A binder for this site had to hold on to a run of protein strands where acidic side chains lay interspersed with greasy ones. Carboxylates are costly to bury without a polar partner, while isoleucines favor close nonpolar company. The target was a protease inhibitor I42 family protein from Candidatus Methanarcanum hacksteinii, possibly just one domain of it, and the binder was an antibody Fv.

Target sequence: MEDRVKLAVGETKEIILDSNPTTGYSWSIIRSDGLEVIEEFISDDTNGPVCGAGGKQHYRLSAKCPGGYEFMATYHKSWENDAIETFSLKIDVE

Starting antibody: VH: EVQLVESGGALVQPGRSLRLSCAASGFPFGAYRMHWVRQAPGKGLEWVSGISHNGGYIGYADSVKGRFTISRDNAKNSLYLQVNSLRAEDTALYYCVKGSEGRWALVEEALSFTYWGQGTLVTVSS VL: DIVMTQFPLSLPVTPGEPASISCRSSQSLQSLFGSNYLDWYLQKPGQSPQLLIYLASNRYSGVPDRFSGSGSGTDFTLKISRVEAEDVGVYYCMQSLRRETFGQGTRLEIK

Co-folded model of the target and the binder:
């Protein structure tokens, strides 16, 4: 499994993670220092986030400066810190 | 080389059940989203169900919700679809479909269906 | 669910001529980030579908450059610059922004 990507300054990369927030679980960013991050949750159902709707958590990452960065997110209940899944990515910007 | 081989399709009466299987090889199966897509004879494609790499997310089309159950066994590189309470409108060729990498969501194909099996035929007739 | 509408449903073409297939969605397929989650698939006679175009305009590996995709939001087009005999089959658009849905298909035939 690849845990590293290279980007040019200002180049964007999109991450898509499966999510079901109706079970109380959601993705939370725990590390993104130096990265610009935009996030959007897109529900499977067209009528928006009503009970029972799963979907996908989208993150768009970029950096304004060359350097090494890390993005990390955990999948957990909002009232707990114990993650059941972790996503981690190292980003080399040049 | 990616290979997806479906099995378990049969001719059955309405109300009966079948278990469809898909044997996967040639890629790290446990890292990928997987789907079932069906095609009624002479008709178009209909997405049926999808499952995340670890089974933590599952989706169904409204037409099959409550009757069909998708599952996977990553140790056996296998995808399954339990199809219960079959109706005439469930008659179709059922494709096992490889989706995008769910554990590592940086693939250029994003959420695309990159590889399709040959399908297994389910016929529901009284 | 997002409804995907294709036109035409049948497209007879002469070899060497261009072809164009349209796909319209009932809702925008564009994310906040500007990506359009629209794929094109080809099902040749007697075969399983194969991916041609992803994210509206990107050719999948191994797809000839005579195939191109364009569009955004709700309106998308697949173009074949010079139709060849091997291009015969049914073309489907699919959206993956939300719960996956397909267009009804466009049958391309050589006349």
């Amino acid at each position: 499994m690849e845990d590293r990507v290279k980007l040019a300054v200002g180049e964007t990369k999109e991450i898509i993670l499966d999510s079901n927030p109706t079970t109380g679980y959601s993705w939370s960013i725990i590390r993104s220092d130096g990265l610009e991050v935009i996030e959007e949750f897109i529900s499977d159902d067209t009528n928006g986030p009503v009970c029972g709707a799963g979907g996908k958590q989208h993150y768009r990452l970029s950096a304004k400066c060359p350097g090494g960065y890390e993005f990390m997110a955990t999948y957990h209940k909002s009232w707990e810190n114990d993650a059941i899944e972790t996503f981690s990515l190292k980003i080399d910007v040049e | 080389e990616v290979q997806l081989v479906e099995s378990g399709g049969a001719l059955v009466q309405p109300g009966r059940s079948l278990r469809l299987s898909c044997a996967a090889s040639g890629f790290p199966f446990g890292a990928y989203r997987m789907h079932w897509v069906r095609q009624a004879p002479g008709k178009g494609l209909e997405w049926v169900s999808g499952i995340s790499h670890n089974g933590g997310y599952i989706g169904y089309a409204d037409s099959v919700k409550g009757r069909f159950t998708i599952s996977r066994d990553n140790a056996k590189n296998s995808l399954y679809l339990q199809v219960n309470s079959l109706r005439a409108e469930d008659t179709a060729l059922y494709y096992c479909v490889k989706g995008s990498e769910g554990r590592w969501a940086l693939v250029e194909e994003a959420l695309s269906f990159t590889y399709w099996g040959q399908g297994t035929l389910v016929t529901v007739s009284s | 669910d997002i409804v995907m509408t294709q036109f035409p449903l049948s497209l007879p073409v002469t070899p060497g001529e261009p072809a164009s297939i349209s796909c319209r969605s009932s809702q925008s397929l564009q994310s906040l980030f500007g990506s359009n989650y629209l794929d094109w698939y080809l099902q040749k006679p007697g075969q399983s579908p194969q991916l041609l175009i992803y994210l509206a305009s990107n050719r999948y590996s191994g797809v000839p450059d005579r195939f191109s995709g364009s569009g955004s939001g709700t309106d998308f087009t697949l173009k074949i610059s010079r139709v060849e005999a091997e291009d015969v089959g049914v073309y489907y658009c699919m959206q993956s922004l939300r719960r996956e849905t397909f267009g009804q298909g466009t049958r391309l035939e050589i006349k």

Nothing here was measured: the structures and binding outcomes are all computed predictions. Residues are numbered sequentially along each chain, not by an antibody scheme. Antibody residues are marked heavy-chain or light-chain, and all others belong to the target.

In the starting model, the heavy chain reached Met1, Ile15, Ile16, Asp18 and Glu85, while the light chain covered Glu14, His58 and much of the stretch from Ile38 to Thr46. Each variant was built on and compared with the best design so far, called the template.

Heavy-chain N54R with light-chain Y37Q was predicted to diminish binding. Heavy-chain Asn54 in CDR-H2 had hydrogen-bonded to Glu85. Light-chain Tyr37 in CDR-L1 had bonded to Glu14 and rested against Ile16 and His58. Glutamine offers no ring for that patch, a possible cost, but the variant could not be placed reliably.

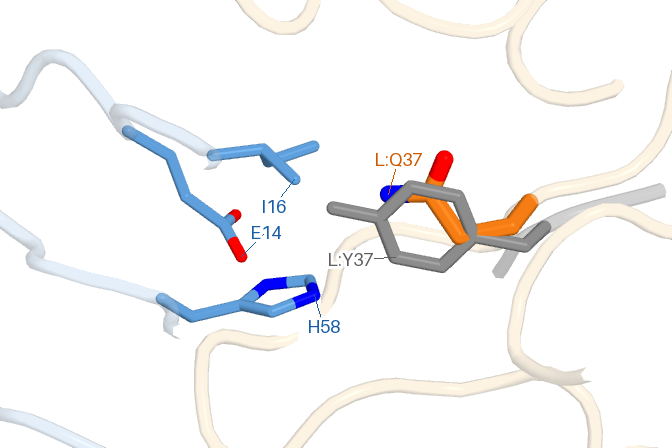
Light-chain Y37Q near Glu14, Ile16 and His58, with the old side chain gray, the new one orange and target residues blue. Dashes in these pictures mark polar contacts in a single prediction; the text counts only contacts that most of the models share.

Combining heavy-chain Y57W with light-chain F33I and R99E was expected to hurt. Heavy-chain Tyr57 had bonded to Asp44, light-chain Phe33 had spread across Glu14, Ile38, Glu39 and His58 through Arg60, and light-chain Arg99 had lain against Asp44. No dependable pose emerged, though a glutamate beside that aspartate would invite repulsion.

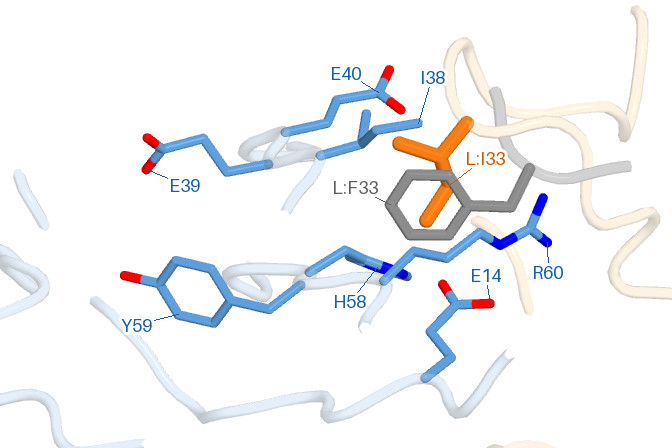
Light-chain F33I with Glu14, Ile38, His58 and Arg60.

Light-chain Y37H, R98L and R99N were predicted to diminish binding sharply, and left the pose uncertain. In CDR-L3, light-chain Arg98 had hydrogen-bonded to the backbone of Ser43 and Asp45, which a leucine side chain cannot do. Removing both arginines also took positive charge away from an acidic loop.

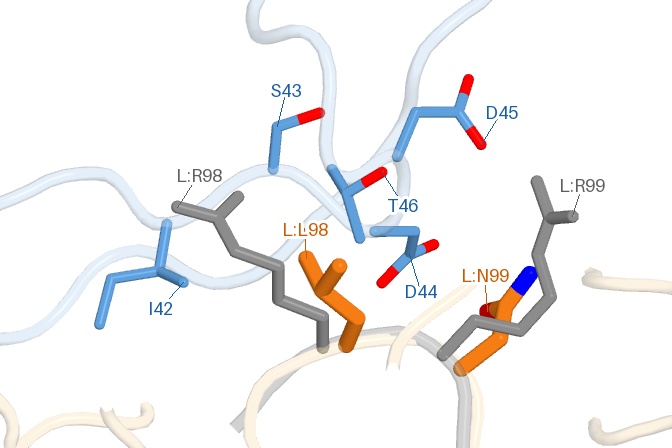
Light-chain R98L and R99N laid onto the template's pose, beside Ile42 through Thr46.

A large predicted loss of binding followed light-chain F33Y and Y37L. These changes added a hydroxyl to one CDR-L1 ring and removed the other, disturbing two neighbors of Glu14 and His58 at once. Without a trustworthy pose, their effects could not be separated.

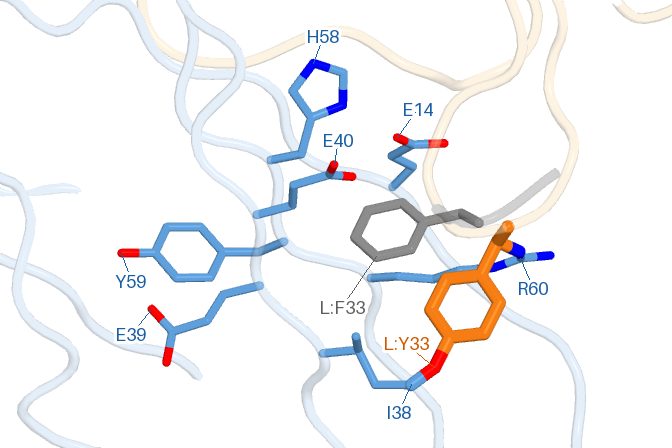
Light-chain F33Y among Glu14, Ile38, His58 and Arg60.

Heavy-chain R33W and L111F, with light-chain Q27Y, were expected to hurt badly. Heavy-chain Arg33 in CDR-H1 had formed a salt bridge with Asp18 and bonded to the Ile16 backbone, and tryptophan cannot supply that charge. The other changes enlarged side chains touching Ile16 and Lys56, and Thr46, respectively. The resulting arrangement was unresolved.

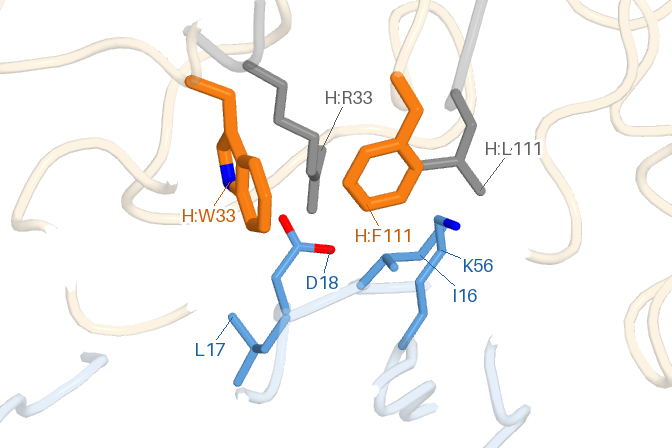
Heavy-chain R33W and L111F near Ile16, Asp18 and Lys56.

Predicted binding diminished with heavy-chain L106F plus light-chain S35T and Y37L. Heavy-chain Leu106 in CDR-H3 had used its backbone to bond to Lys13, and light-chain Ser35 had only grazed Glu14. Losing the ring over Ile16 and His58 may have mattered, but the model offered no firm pose to check.

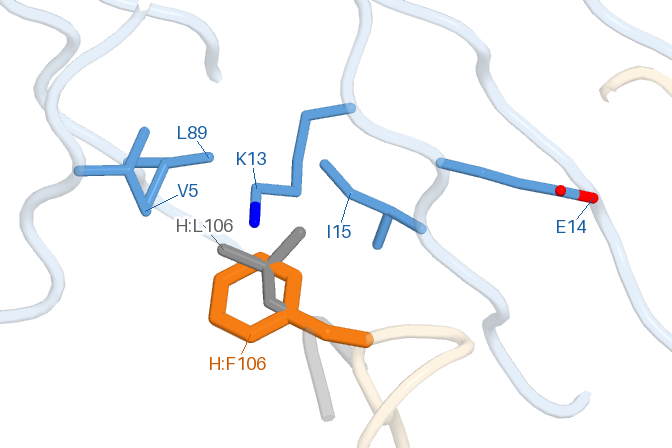
Heavy-chain L106F near Val5, Lys13, Ile15 and Leu89.

Heavy-chain Y57F with light-chain S31N was predicted to boost binding greatly. Lacking the hydroxyl, heavy-chain Phe57 gave up the bond to Asp44 and settled against Asp18, Ser19, Asn20 and Tyr75. Light-chain Ser31 had merely brushed Glu40 and Ile42, whereas asparagine, whose amide both donates and accepts hydrogen bonds, engaged Glu14 and His58. Either change could have outweighed the losses elsewhere, which included the bond from heavy-chain His53 to Glu85. This variant became the template.

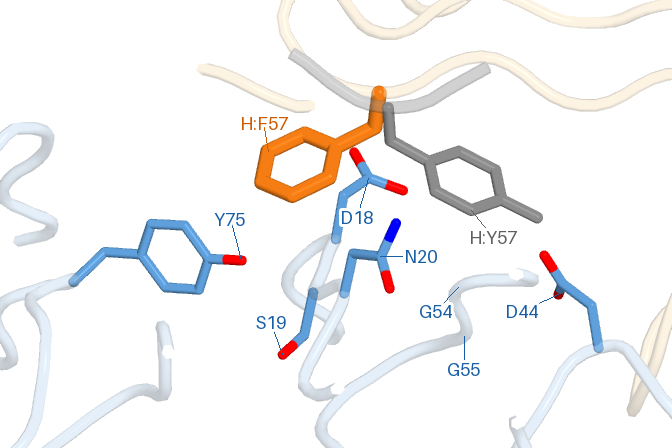
Heavy-chain Y57F with Asp18, Ser19, Asn20, Asp44 and Tyr75.

Heavy-chain F57M and L111F were expected to hurt considerably. Methionine stayed on Asp18, Ser19 and Asn20 but traded Tyr75 for Gly54, suggesting that a flexible chain was a poor substitute for the ring. Heavy-chain Phe111 touched Ile16 and Lys56 just as leucine had, so its bulk gained no new partner.

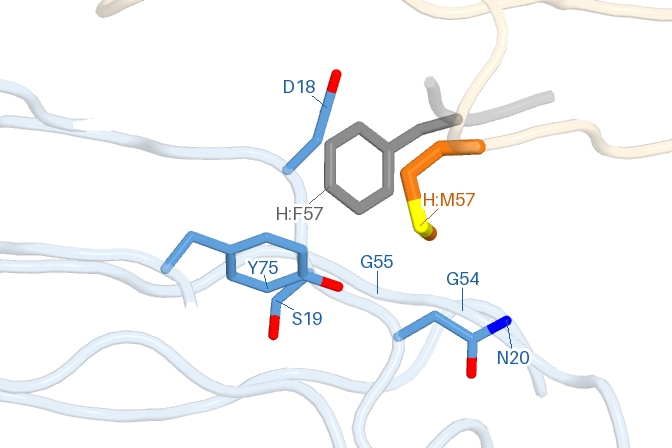
Heavy-chain F57M near Asp18, Ser19, Asn20, Gly54 and Tyr75.

With light-chain N31S and F33M, binding was predicted to diminish. Methionine kept all of the phenylalanine's partners, added Glu40 and made a backbone bond to Arg60. The shorter serine lost the bonds to Glu14 and His58, which seems the likelier cost.

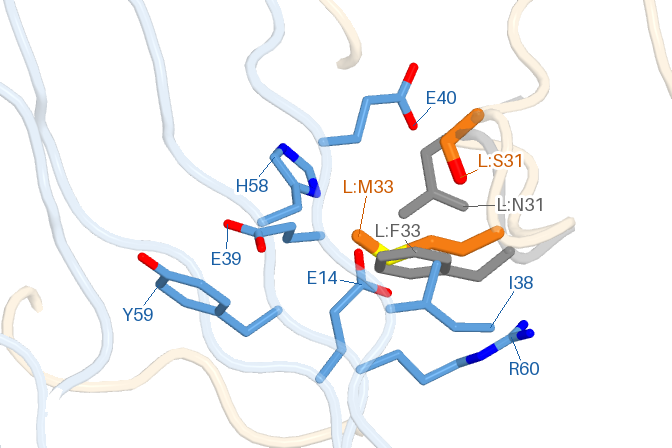
Light-chain F33M and N31S with Glu14, Ile38, Glu40, His58 and Arg60.

Heavy-chain E101D and E109N, together with light-chain Y37F, were expected to help. Heavy-chain Glu101 had sat near the like-charged Asp3, and the shorter aspartate stayed clear, plausibly easing repulsion. Heavy-chain position 109 shed a negative charge but had no lasting contact before or after. Light-chain Phe37 remained on Ile16 and His58 without bonding to Glu14, so that bond was dispensable in this combination. Heavy-chain Leu106 also gained contact with Asp3 and recovered its backbone bond to Lys13. All three changes passed into the template.

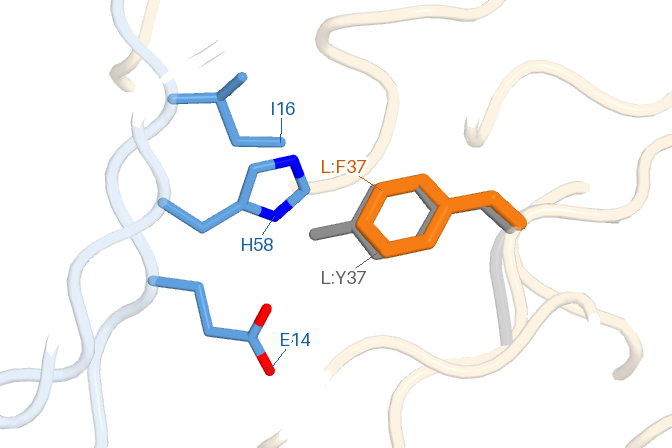
Light-chain Y37F beside Glu14, Ile16 and His58.

Heavy-chain H53Y and W104R left predicted binding about the same. Tyrosine bonded to Glu85, which the histidine had hardly reached, and arginine lay against Met1 and Asp3, whereas the tryptophan had rested on Leu17. Heavy-chain Leu106 lost its bond to Lys13, so gains and losses may have cancelled. The template was kept.

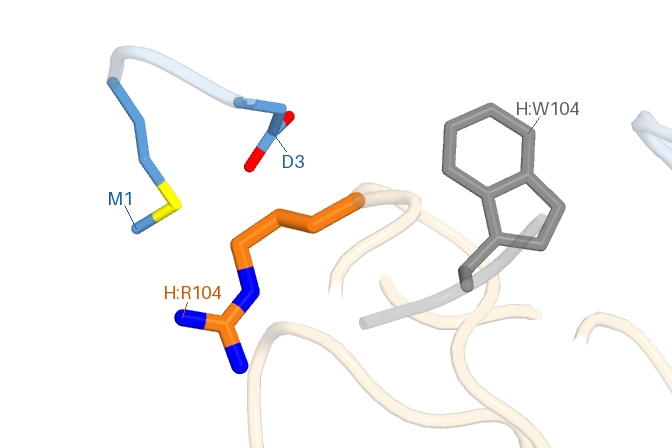
Heavy-chain W104R near Met1 and Asp3, with the old binder laid onto the new pose.

Pairing heavy-chain L106I with light-chain F33Y was predicted to diminish binding steeply. Isoleucine, which branches closer to the backbone, kept Phe87 but lost Asp3 and the Lys13 bond. Tyrosine held Ile38 and Arg60, gaining a backbone bond to the latter, but let go of Glu14, Glu39, His58 and Tyr59. Its hydroxyl may have been hard to accommodate.

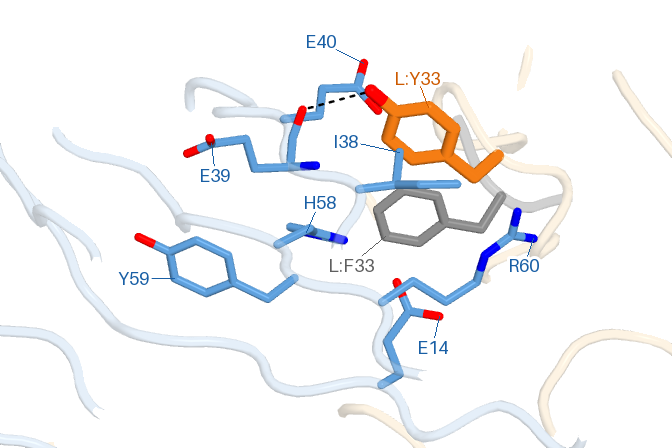
Light-chain F33Y with Glu14, Ile38, Glu39, His58, Tyr59 and Arg60.

Heavy-chain S52T and F57L with light-chain F33L were expected to hurt a great deal. Threonine made firmer contact with Asp18, but heavy-chain Leu57 left Asp18 and Tyr75, touching only Ser19 and Asn20. Light-chain Leu33 lost Glu39, His58 and Tyr59. At both sites, leucine apparently could not span the surface that a flat ring had covered.

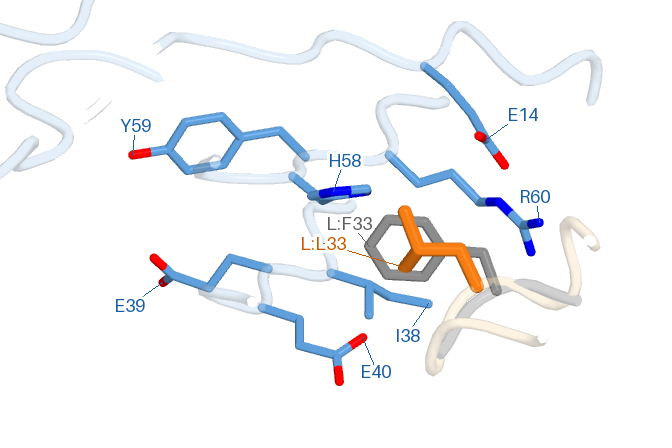
Light-chain F33L against Glu14, Ile38, His58 and Arg60.

Predicted binding fell a long way with heavy-chain W104N and light-chain N31S. The small, polar asparagine lost the tryptophan's hold on Leu17 and found no replacement. Serine again forfeited the bonds to Glu14 and His58, adding to the evidence for light-chain Asn31 without isolating it.

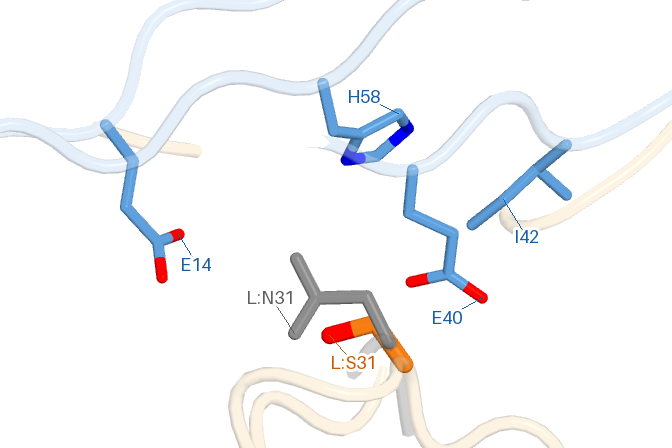
Light-chain N31S near Glu14, Glu40, Ile42 and His58.

Heavy-chain F57Y with light-chain L32I and F33Y was predicted to diminish binding severely. Hydroxyls were added to the ring facing Asp18, Ser19 and Tyr75 and to the ring facing Ile38 and His58, while the leucine that had held Glu40 was reshaped. The pose was too uncertain to show which change mattered.

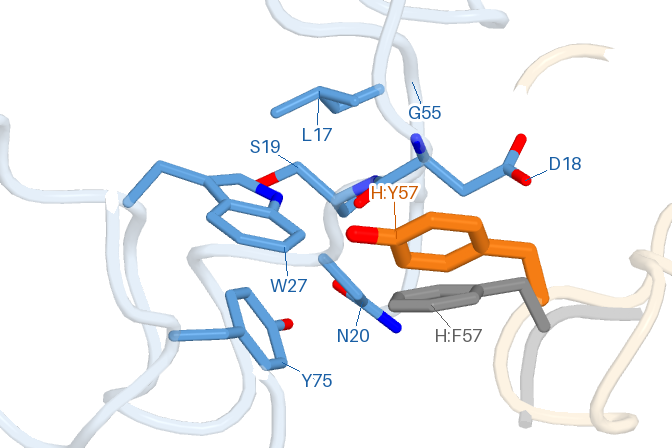
Heavy-chain F57Y laid onto the template's pose, near Asp18, Ser19, Asn20 and Tyr75.

Heavy-chain L111E and light-chain R98Y were expected to hurt substantially. Glutamate abandoned the leucine's contacts with Ile16 and Lys56, forming no steady pairing even with the lysine. Tyrosine kept Ile42 and Thr46 but lost Asp44 and the arginine's bonds to the Ser43 and Asp45 backbone. Heavy-chain Arg33 and Leu106 also lost their bonds to Ile16 and Lys13, suggesting a wider loosening.

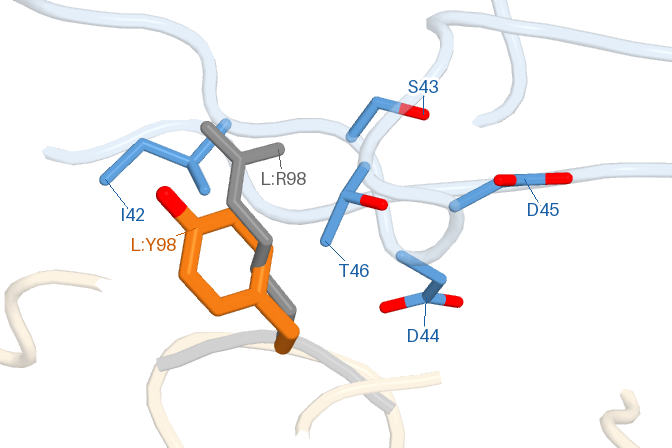
Light-chain R98Y alongside Ile42 through Thr46.

A steep drop in binding was predicted for heavy-chain R33K with light-chain N31G and R98V. Lysine preserved the Asp18 salt bridge but not the bond to Ile16, perhaps because it lacks arginine's broad, forked tip. Glycine lost Glu14 and His58, and valine lost Ile42 and the bonds to Ser43 and Asp45. New backbone bonds, including one from the valine to Lys56, did not appear to compensate.

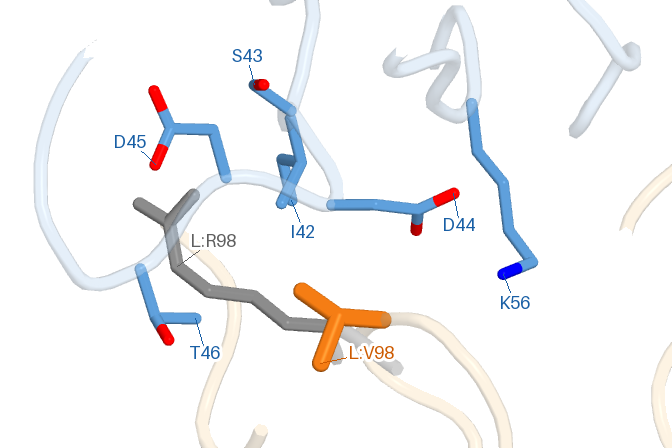
Light-chain R98V with Ile42 through Thr46 and Lys56.

Heavy-chain L111T with light-chain F37W and R98Y was expected to hurt. Threonine kept Lys56 but no longer reached Ile16, and heavy-chain Arg33 lost its bond there too. Tryptophan matched the phenylalanine's contacts with Ile16 and His58. Tyrosine gained a backbone bond to Lys56 but again gave up Ser43 and Asp45, probably a poor trade.

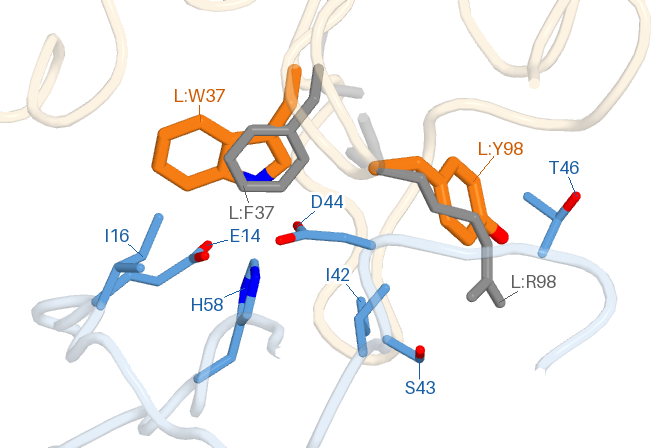
Light-chain R98Y and F37W near Ile16, Ile42, Asp44, Thr46 and His58.

The best design overall carried heavy-chain Y57F, E101D and E109N with light-chain S31N and Y37F. It was predicted to bind far better than the starting antibody, and its interface was modelled with confidence.

Final antibody: VH: EVQLVESGGALVQPGRSLRLSCAASGFPFGAYRMHWVRQAPGKGLEWVSGISHNGGFIGYADSVKGRFTISRDNAKNSLYLQVNSLRAEDTALYYCVKGSDGRWALVENALSFTYWGQGTLVTVSS VL: DIVMTQFPLSLPVTPGEPASISCRSSQSLQNLFGSNFLDWYLQKPGQSPQLLIYLASNRYSGVPDRFSGSGSGTDFTLKISRVEAEDVGVYYCMQSLRRETFGQGTRLEIK

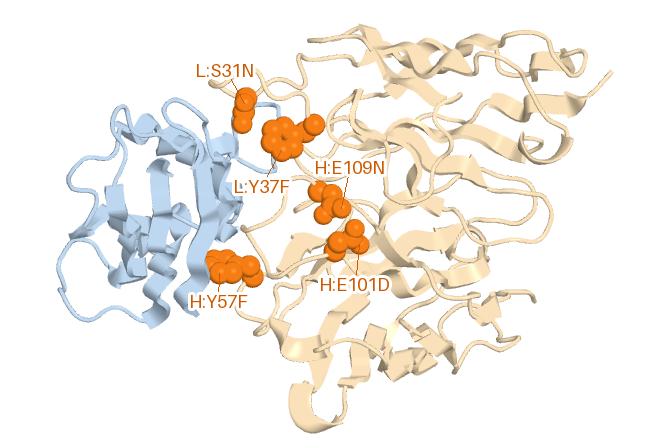
The final complex, with the target pale blue, the binder pale orange and side chains that differ from the start as orange spheres.

Since the changes always came in groups, these preferences are inferences. The predictions favored phenylalanine at heavy-chain 57 against Asp18, Ser19 and Tyr75, at light-chain 33 across Ile38 and His58 through Arg60, and at light-chain 37 over Ile16 and His58. They favored leucine at heavy-chain 106 by Phe87 and at heavy-chain 111 by Ile16 and Lys56. Heavy-chain 104 seemed to accept tryptophan or arginine.

Among polar groups, the predictions favored light-chain Asn31 bonding to Glu14 and His58, heavy-chain Arg33 holding both Asp18 and the Ile16 backbone, and light-chain Arg98 and Arg99 along the acidic Asp44 and Asp45 loop. They argued against replacing those arginines, shortening that asparagine, giving the phenylalanines hydroxyls or swapping them for aliphatic chains, and placing negative charge near Asp3 or Asp44.